The starting design was a 63-residue minibinder with two helices, set against a bacterial DUF6841 domain-containing protein.

Target sequence: MTTEAELAAWVREYSDHFGFSYHAKDPTMMRPYCHVPALGIGGGQVNLISTVEQSDARWAAAHAGLPDDYDHSVLHTVDVTFTSPTAAYVTVNCGRYNKAGEEYVNFDASYVVAQVEEGWRITAWIGHR

Starting binder sequence: MREMSPLEQLFRALTSVLSEAAEAFRARREKSGDGNSSRKLEFMEEAIEDTIRALEDLEEELQ

Computed backbone of the complex, before any changes:
Amino acid sequence: MTTEAELAAWVREYSDHFGFSYHAKDPTMMRPYCHVPALGIGGGQVNLISTVEQSDARWAAAHAGLPDDYDHSVLHTVDVTFTSPTAAYVTVNCGRYNKAGEEYVNFDASYVVAQVEEGWRITAWIGHR
Amino acid sequence: MREMSPLEQLFRALTSVLSEAAEAFRARREKSGDGNSSRKLEFMEEAIEDTIRALEDLEEELQ
């Protein structure tokens, strides 16, 4: 049974992998963290992610949106609320840092996560405007 | 008709998680004696409820 601390660590690993995938120029490195199908939710819109190709494209677009001097992300807080032994709602505060060591953006986000046969996966990304 | 598609399974699972999370945030808010903490939890409840409505709208649209 996954503990709150273990799931929080997994969510931080996910965040680290976003940075790793950017520097490697390989959005497919995010696949172990992402369920298909899944939803991206924010700005009053719900976007369906129906295929692995769509998921890869979403990460590639996210990489393209980062500034040239992006270095890494930090999850300052990770608040886990289990809704069953295999499902949780997770809220994070994220800071993005440039190569000069400066936090240039800070935002809140939430994730719905579910444990499938291969491990935990994010089934929805929720932006808070 | 008895079997749900992967997309229907996703919507049902998400709605279930979101509903349970909203109840958990409400319970935390009711136990909170700190007004600032209570307002943050209320914001999260409202955000979850808005998300549920957006999911229901999308699900209806995709019928």

Every complex described here was a model, and every binding outcome was a prediction drawn from it rather than a measurement.

The binder lay across a largely nonpolar face of the target's strands. On its first helix, Leu10 covered target Pro37, Ala38 and Leu39, while Leu14 sat among target Leu39, Val112, Thr123 and Ala124. Binder Leu18, Ala21 and Phe25 gathered around target Tyr89, and binder Arg28 formed a salt bridge with target Asp79. From the second helix, Ile48 also reached Tyr89, and Thr51 rested on target Ile41 and Ile126. Each candidate was compared with its parent, the best design up to that point.

## Candidate 1: A47T

A47T was predicted to boost binding. Binder Ala47, on the second helix, had only grazed His128 in a target loop, whereas threonine packed against it. The larger side chain probably filled spare room beside the ring. Elsewhere, binder Val17 gained target Tyr89 and binder Leu55 lost target Ile41. This candidate became the parent.

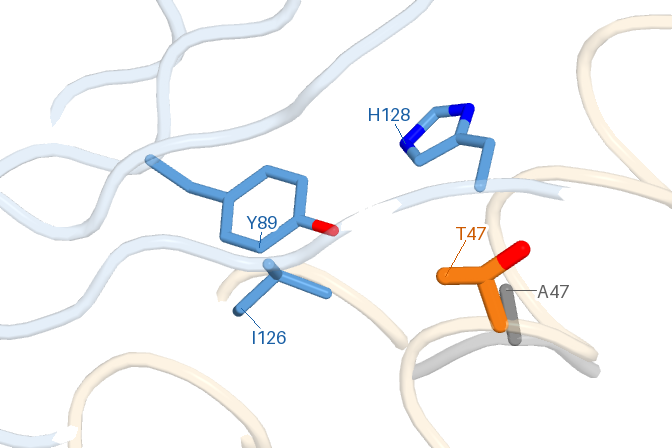
A47T near target Tyr89, Ile126 and His128, with the old side chain in gray, the new one in orange and target residues in blue. Throughout, dashed lines are the polar contacts of just the one model drawn; the text counts only contacts that most of the models share.

## Candidate 2: L7Q, F43Y, I48W

Together, L7Q, F43Y and I48W ranked far worse than the parent. Binder Gln7 still met target Leu48, and binder Tyr43 kept target His128 while adding a hydrogen bond to target Asp108. Trp48, however, lost the hold that isoleucine had on target Tyr89. The Arg28 salt bridge also disappeared, although binder Asn36 and Lys40 now reached target Asp79. The bulky tryptophan may have shifted the helices, but its effect was not isolated.

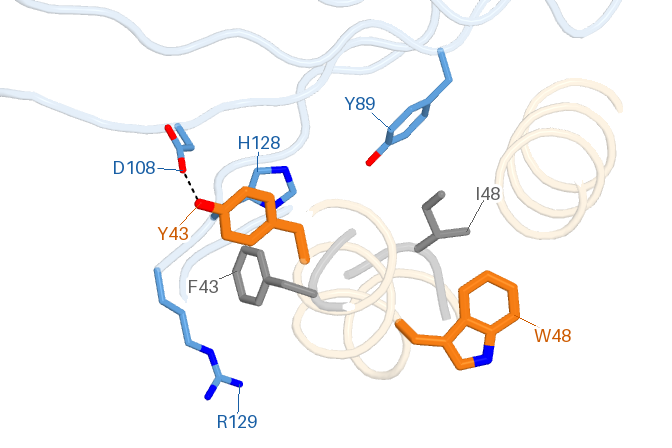
F43Y and I48W with target Tyr89, Asp108, His128 and Arg129.

## Candidate 3: P6F, L7W, L14K

Combining P6F, L7W and L14K was predicted to diminish binding sharply, and the binder could no longer be placed reliably. In the parent, binder Pro6 and Leu7 had rested on target Pro37 and Leu48, respectively. Lys14 brought a charge to the mostly nonpolar patch around target Leu39 and Val112. Burying that charge would be costly, though the two new aromatic side chains could also have interfered.

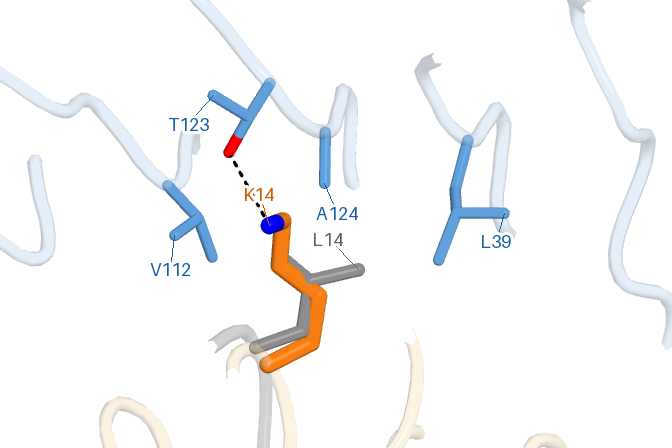
L14K beside target Leu39, Val112, Thr123 and Ala124.

## Candidate 4: E46D

E46D left predicted binding about the same. Neither glutamate nor the shorter aspartate touched the target consistently from this second-helix position, and the negative charge was preserved. The parent was retained.

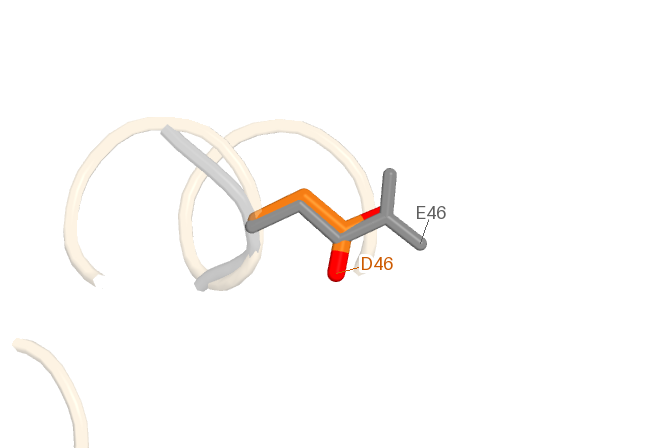
E46D, with no target residue close enough to be drawn.

## Candidate 5: L7T

With L7T, the design ranked level with its parent. Threonine reached target Leu48 as leucine had, while binder Val17 lost target Tyr89. This site near the start of the first helix apparently tolerated a smaller, more polar residue, but the mutation was not kept.

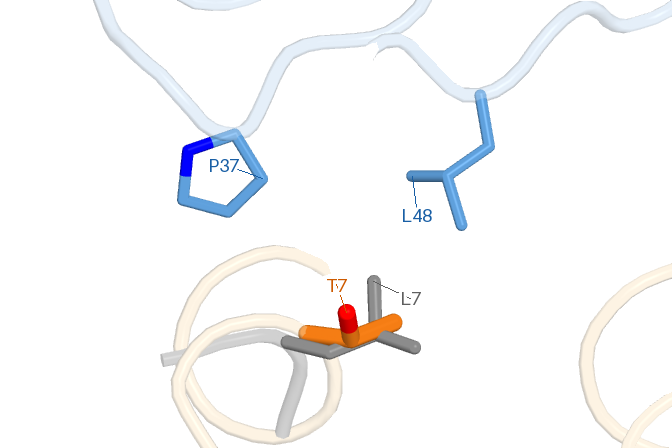
L7T next to target Pro37 and Leu48.

## Candidate 6: S5T

S5T made no appreciable difference to the ranking and was set aside. Binder position 5 lay in the loop before the first helix, where neither serine nor threonine had a lasting contact with the target.

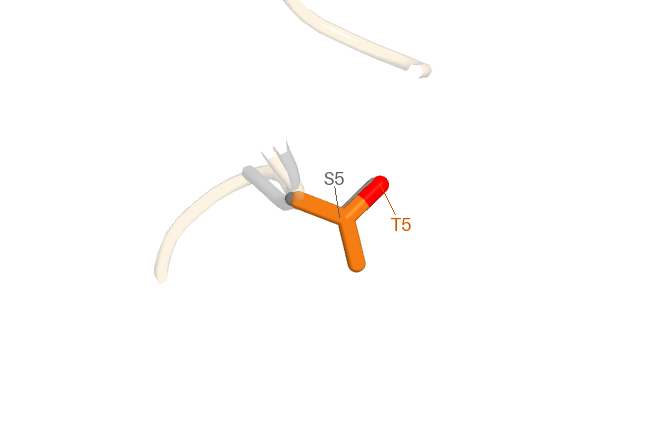
S5T, with no target residue near enough to show.

## Candidate 7: L10I, V17L, T51V

The candidate carrying L10I, V17L and T51V ranked far worse, and its model gave no dependable placement. All three binder positions had faced the target: Leu10 at Pro37 through Leu39, Val17 at Tyr89 and Val112, and Thr51 at Ile41 and Ile126. The replacements were all hydrophobic, so shape may have been the difficulty. Leucine could have crowded position 17, but no contacts were available to test that idea.

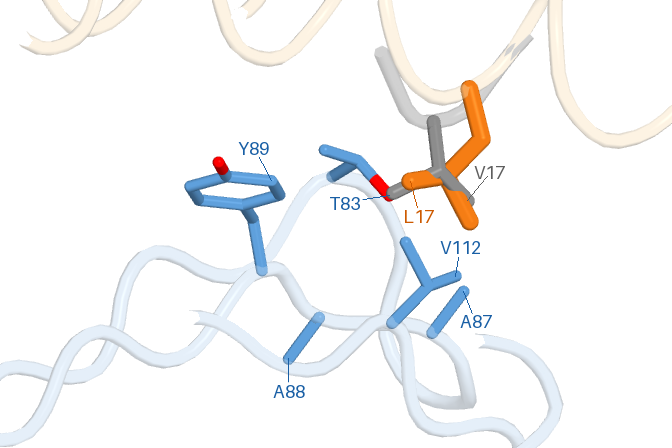
V17L among target Thr83, Ala87, Ala88, Tyr89 and Val112.

## Candidate 8: L14A, L18V, A21T

A large drop in predicted binding followed L14A, L18V and A21T. Binder Ala14 only brushed target Leu39 and Val112 and no longer reached Thr123 or Ala124. Binder Val18 and Thr21 both stayed on target Tyr89, with Thr21 adding target Thr81, while binder Phe43 lost target His128. Alanine plausibly left the central patch underfilled, although the accompanying mutations may have contributed. The parent still carried only A47T.

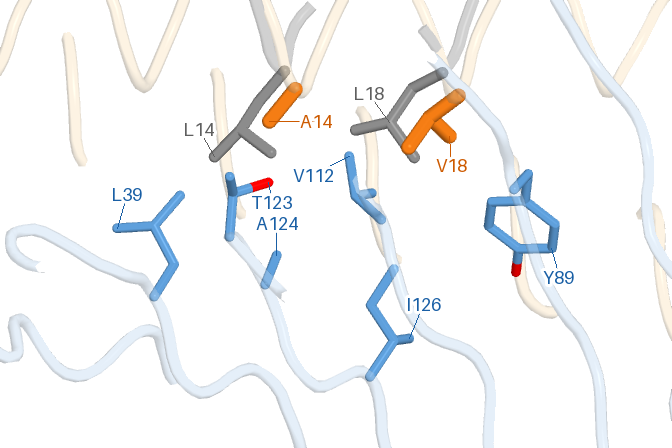
L14A and L18V with target Leu39, Tyr89, Val112, Thr123, Ala124 and Ile126.

## Candidate 9: L10F

L10F ranked about the same as the parent and was not adopted. Phenylalanine kept leucine's contacts with target Pro37, Ala38 and Leu39 and extended to Thr123. Meanwhile, binder Leu14 lost Thr123 and binder Pro6 lost Pro37, among other shifts. The ring seemed to redistribute the packing without improving it.

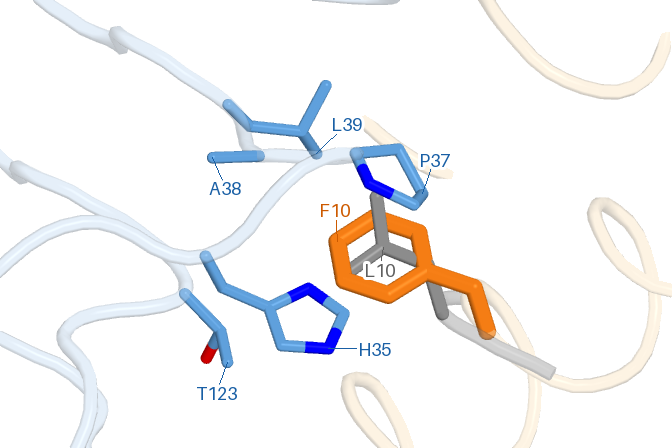
L10F beside target His35, Pro37, Ala38, Leu39 and Thr123.

## Candidate 10: L10V, L14V, T51A

As a group, L10V, L14V and T51A were predicted to boost binding. Binder Val10 gave up target Ala38 but held Pro37 and Leu39, and Val14 preserved all of leucine's partners. Binder Ala51 released target Ile41 while staying on Ile126. Elsewhere, binder Leu18 gained target Val112 and Ile126, and binder Leu7 gained Pro37.

Smaller side chains may have let the helices settle closer to the strands, bringing neighboring residues into reach. No single mutation could be credited. All three joined A47T in the new parent.

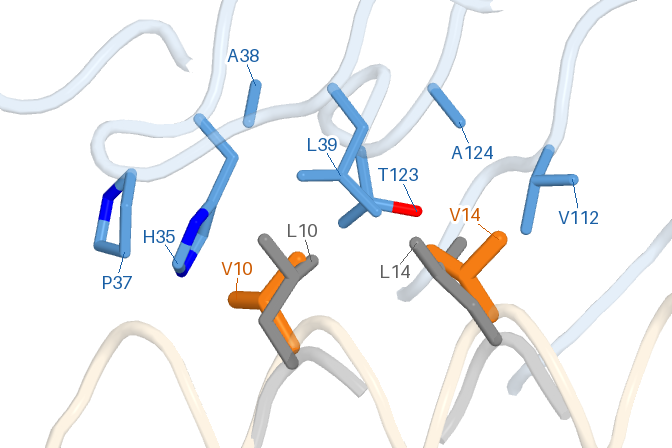
L14V and L10V with target His35, Pro37, Ala38, Leu39, Val112, Thr123 and Ala124.

## Candidate 11: T47I

Predicted binding was essentially unchanged by T47I. Isoleucine lay against target His128 as threonine had, and binder Met44 also reached that ring. This suggested that the site benefited from a side chain larger than alanine but did not need a hydroxyl. Thr47 stayed.

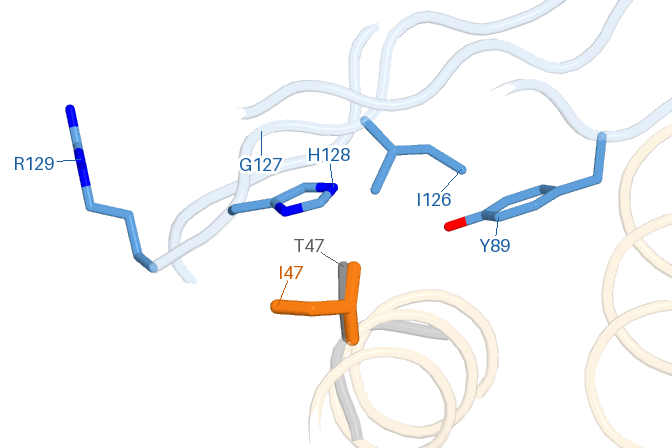
T47I near target Tyr89, Ile126, Gly127, His128 and Arg129.

## Candidate 12: V14I, R26K, E46D

V14I, R26K and E46D together ranked alongside the parent and were not carried forward. Binder Ile14 occupied the same target patch as valine, though binder Val10 traded Leu39 for Thr123 and Leu18 lost Ile126. Binder position 26 remained out of steady contact, and Asp46 just skimmed target Arg129. The central patch appeared to accept either branched side chain.

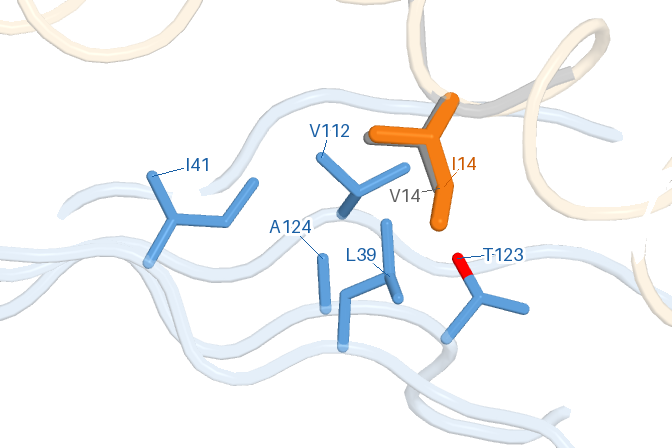
V14I among target Leu39, Ile41, Val112, Thr123 and Ala124.

## Candidate 13: L7T

On the current parent, L7T produced no real change in rank. Threonine kept target Leu48 but lost the Pro37 contact that leucine had acquired, while binder Val10 picked up target Thr123. As in candidate 5, position 7 seemed undemanding, and Leu7 remained.

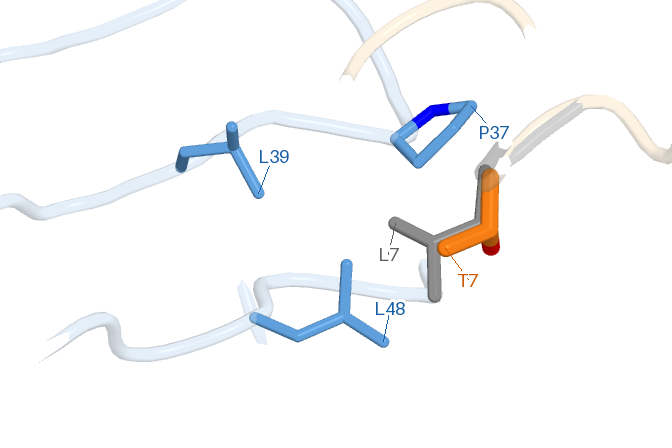
L7T with target Pro37, Leu39 and Leu48.

## Candidate 14: E46D, T47I, L55V

The combination of E46D, T47I and L55V neither boosted nor diminished predicted binding appreciably. Binder Asp46 stayed clear of the target, and Ile47 kept target His128. Binder Leu55 had by now regained target Ile41 alongside Val46; valine held Ile41 but exchanged Val46 for Leu39. Gains and losses elsewhere, including binder Ala51 reaching Ile41 and Leu18 leaving Ile126, may have balanced out. The parent stood.

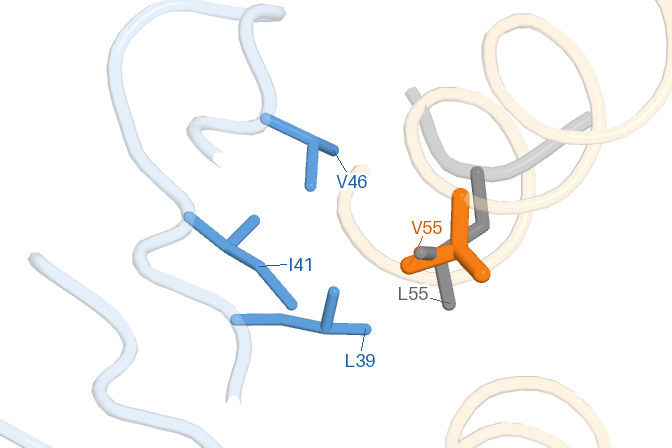
L55V beside target Leu39, Ile41 and Val46.

## Candidate 15: E46D

Tested alone on this parent, E46D ranked about the same. Neither acidic side chain engaged the target steadily, so the brush with target Arg129 in candidate 12 did not recur. Binder Glu46 was kept.

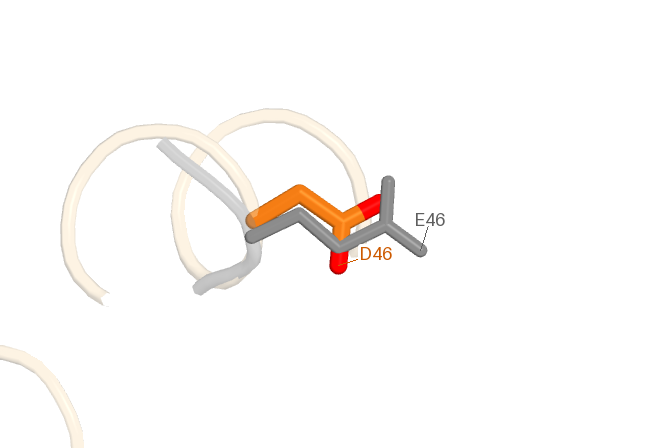
E46D, with no target residue within drawing range.

## Candidate 16: E60R

E60R left the ranking much as it was and was not retained. Binder position 60, late in the second helix, formed no persistent target contact with either side chain, which probably explained why even a charge reversal mattered so little.

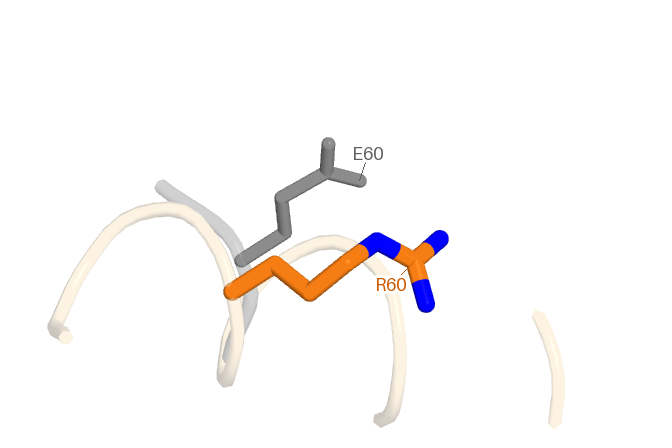
E60R, with no target residue close enough to appear.

## The resulting design and its interface

The best design overall was candidate 10, carrying L10V, L14V, A47T and T51A. It ranked far better than the starting design, and its interface was predicted with confidence.

Final binder sequence: MREMSPLEQVFRAVTSVLSEAAEAFRARREKSGDGNSSRKLEFMEETIEDAIRALEDLEEELQ

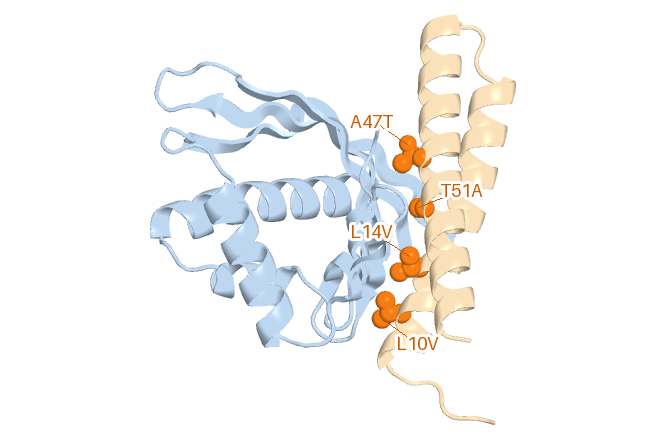
The whole final complex, with the target in pale blue, the binder in pale orange and side chains that differ from the start as orange spheres.

The predictions favored compact nonpolar side chains against the target's strands. Binder position 14, facing target Leu39, Val112, Thr123 and Ala124, accommodated valine, isoleucine or leucine. The best design paired Val14 with Val10 on target Pro37 and Leu39, and Ala51 on target Ile126. Binder Val17, Leu18, Ala21, Phe25 and Ile48 enclosed target Tyr89, while Leu55 and Leu58 covered target Val46. Target His128 was better served by threonine or isoleucine at binder position 47 than by alanine, and the salt bridge from binder Arg28 to target Asp79 persisted.

The models argued against lysine or alanine at position 14, tryptophan at 48 and possibly leucine at 17, although each was tested only alongside other mutations. Changes at binder positions 5, 26, 46 and 60 offered no predicted gain. Overall, the predictions favored a close, well-filled hydrophobic fit, without buried charge or excess bulk.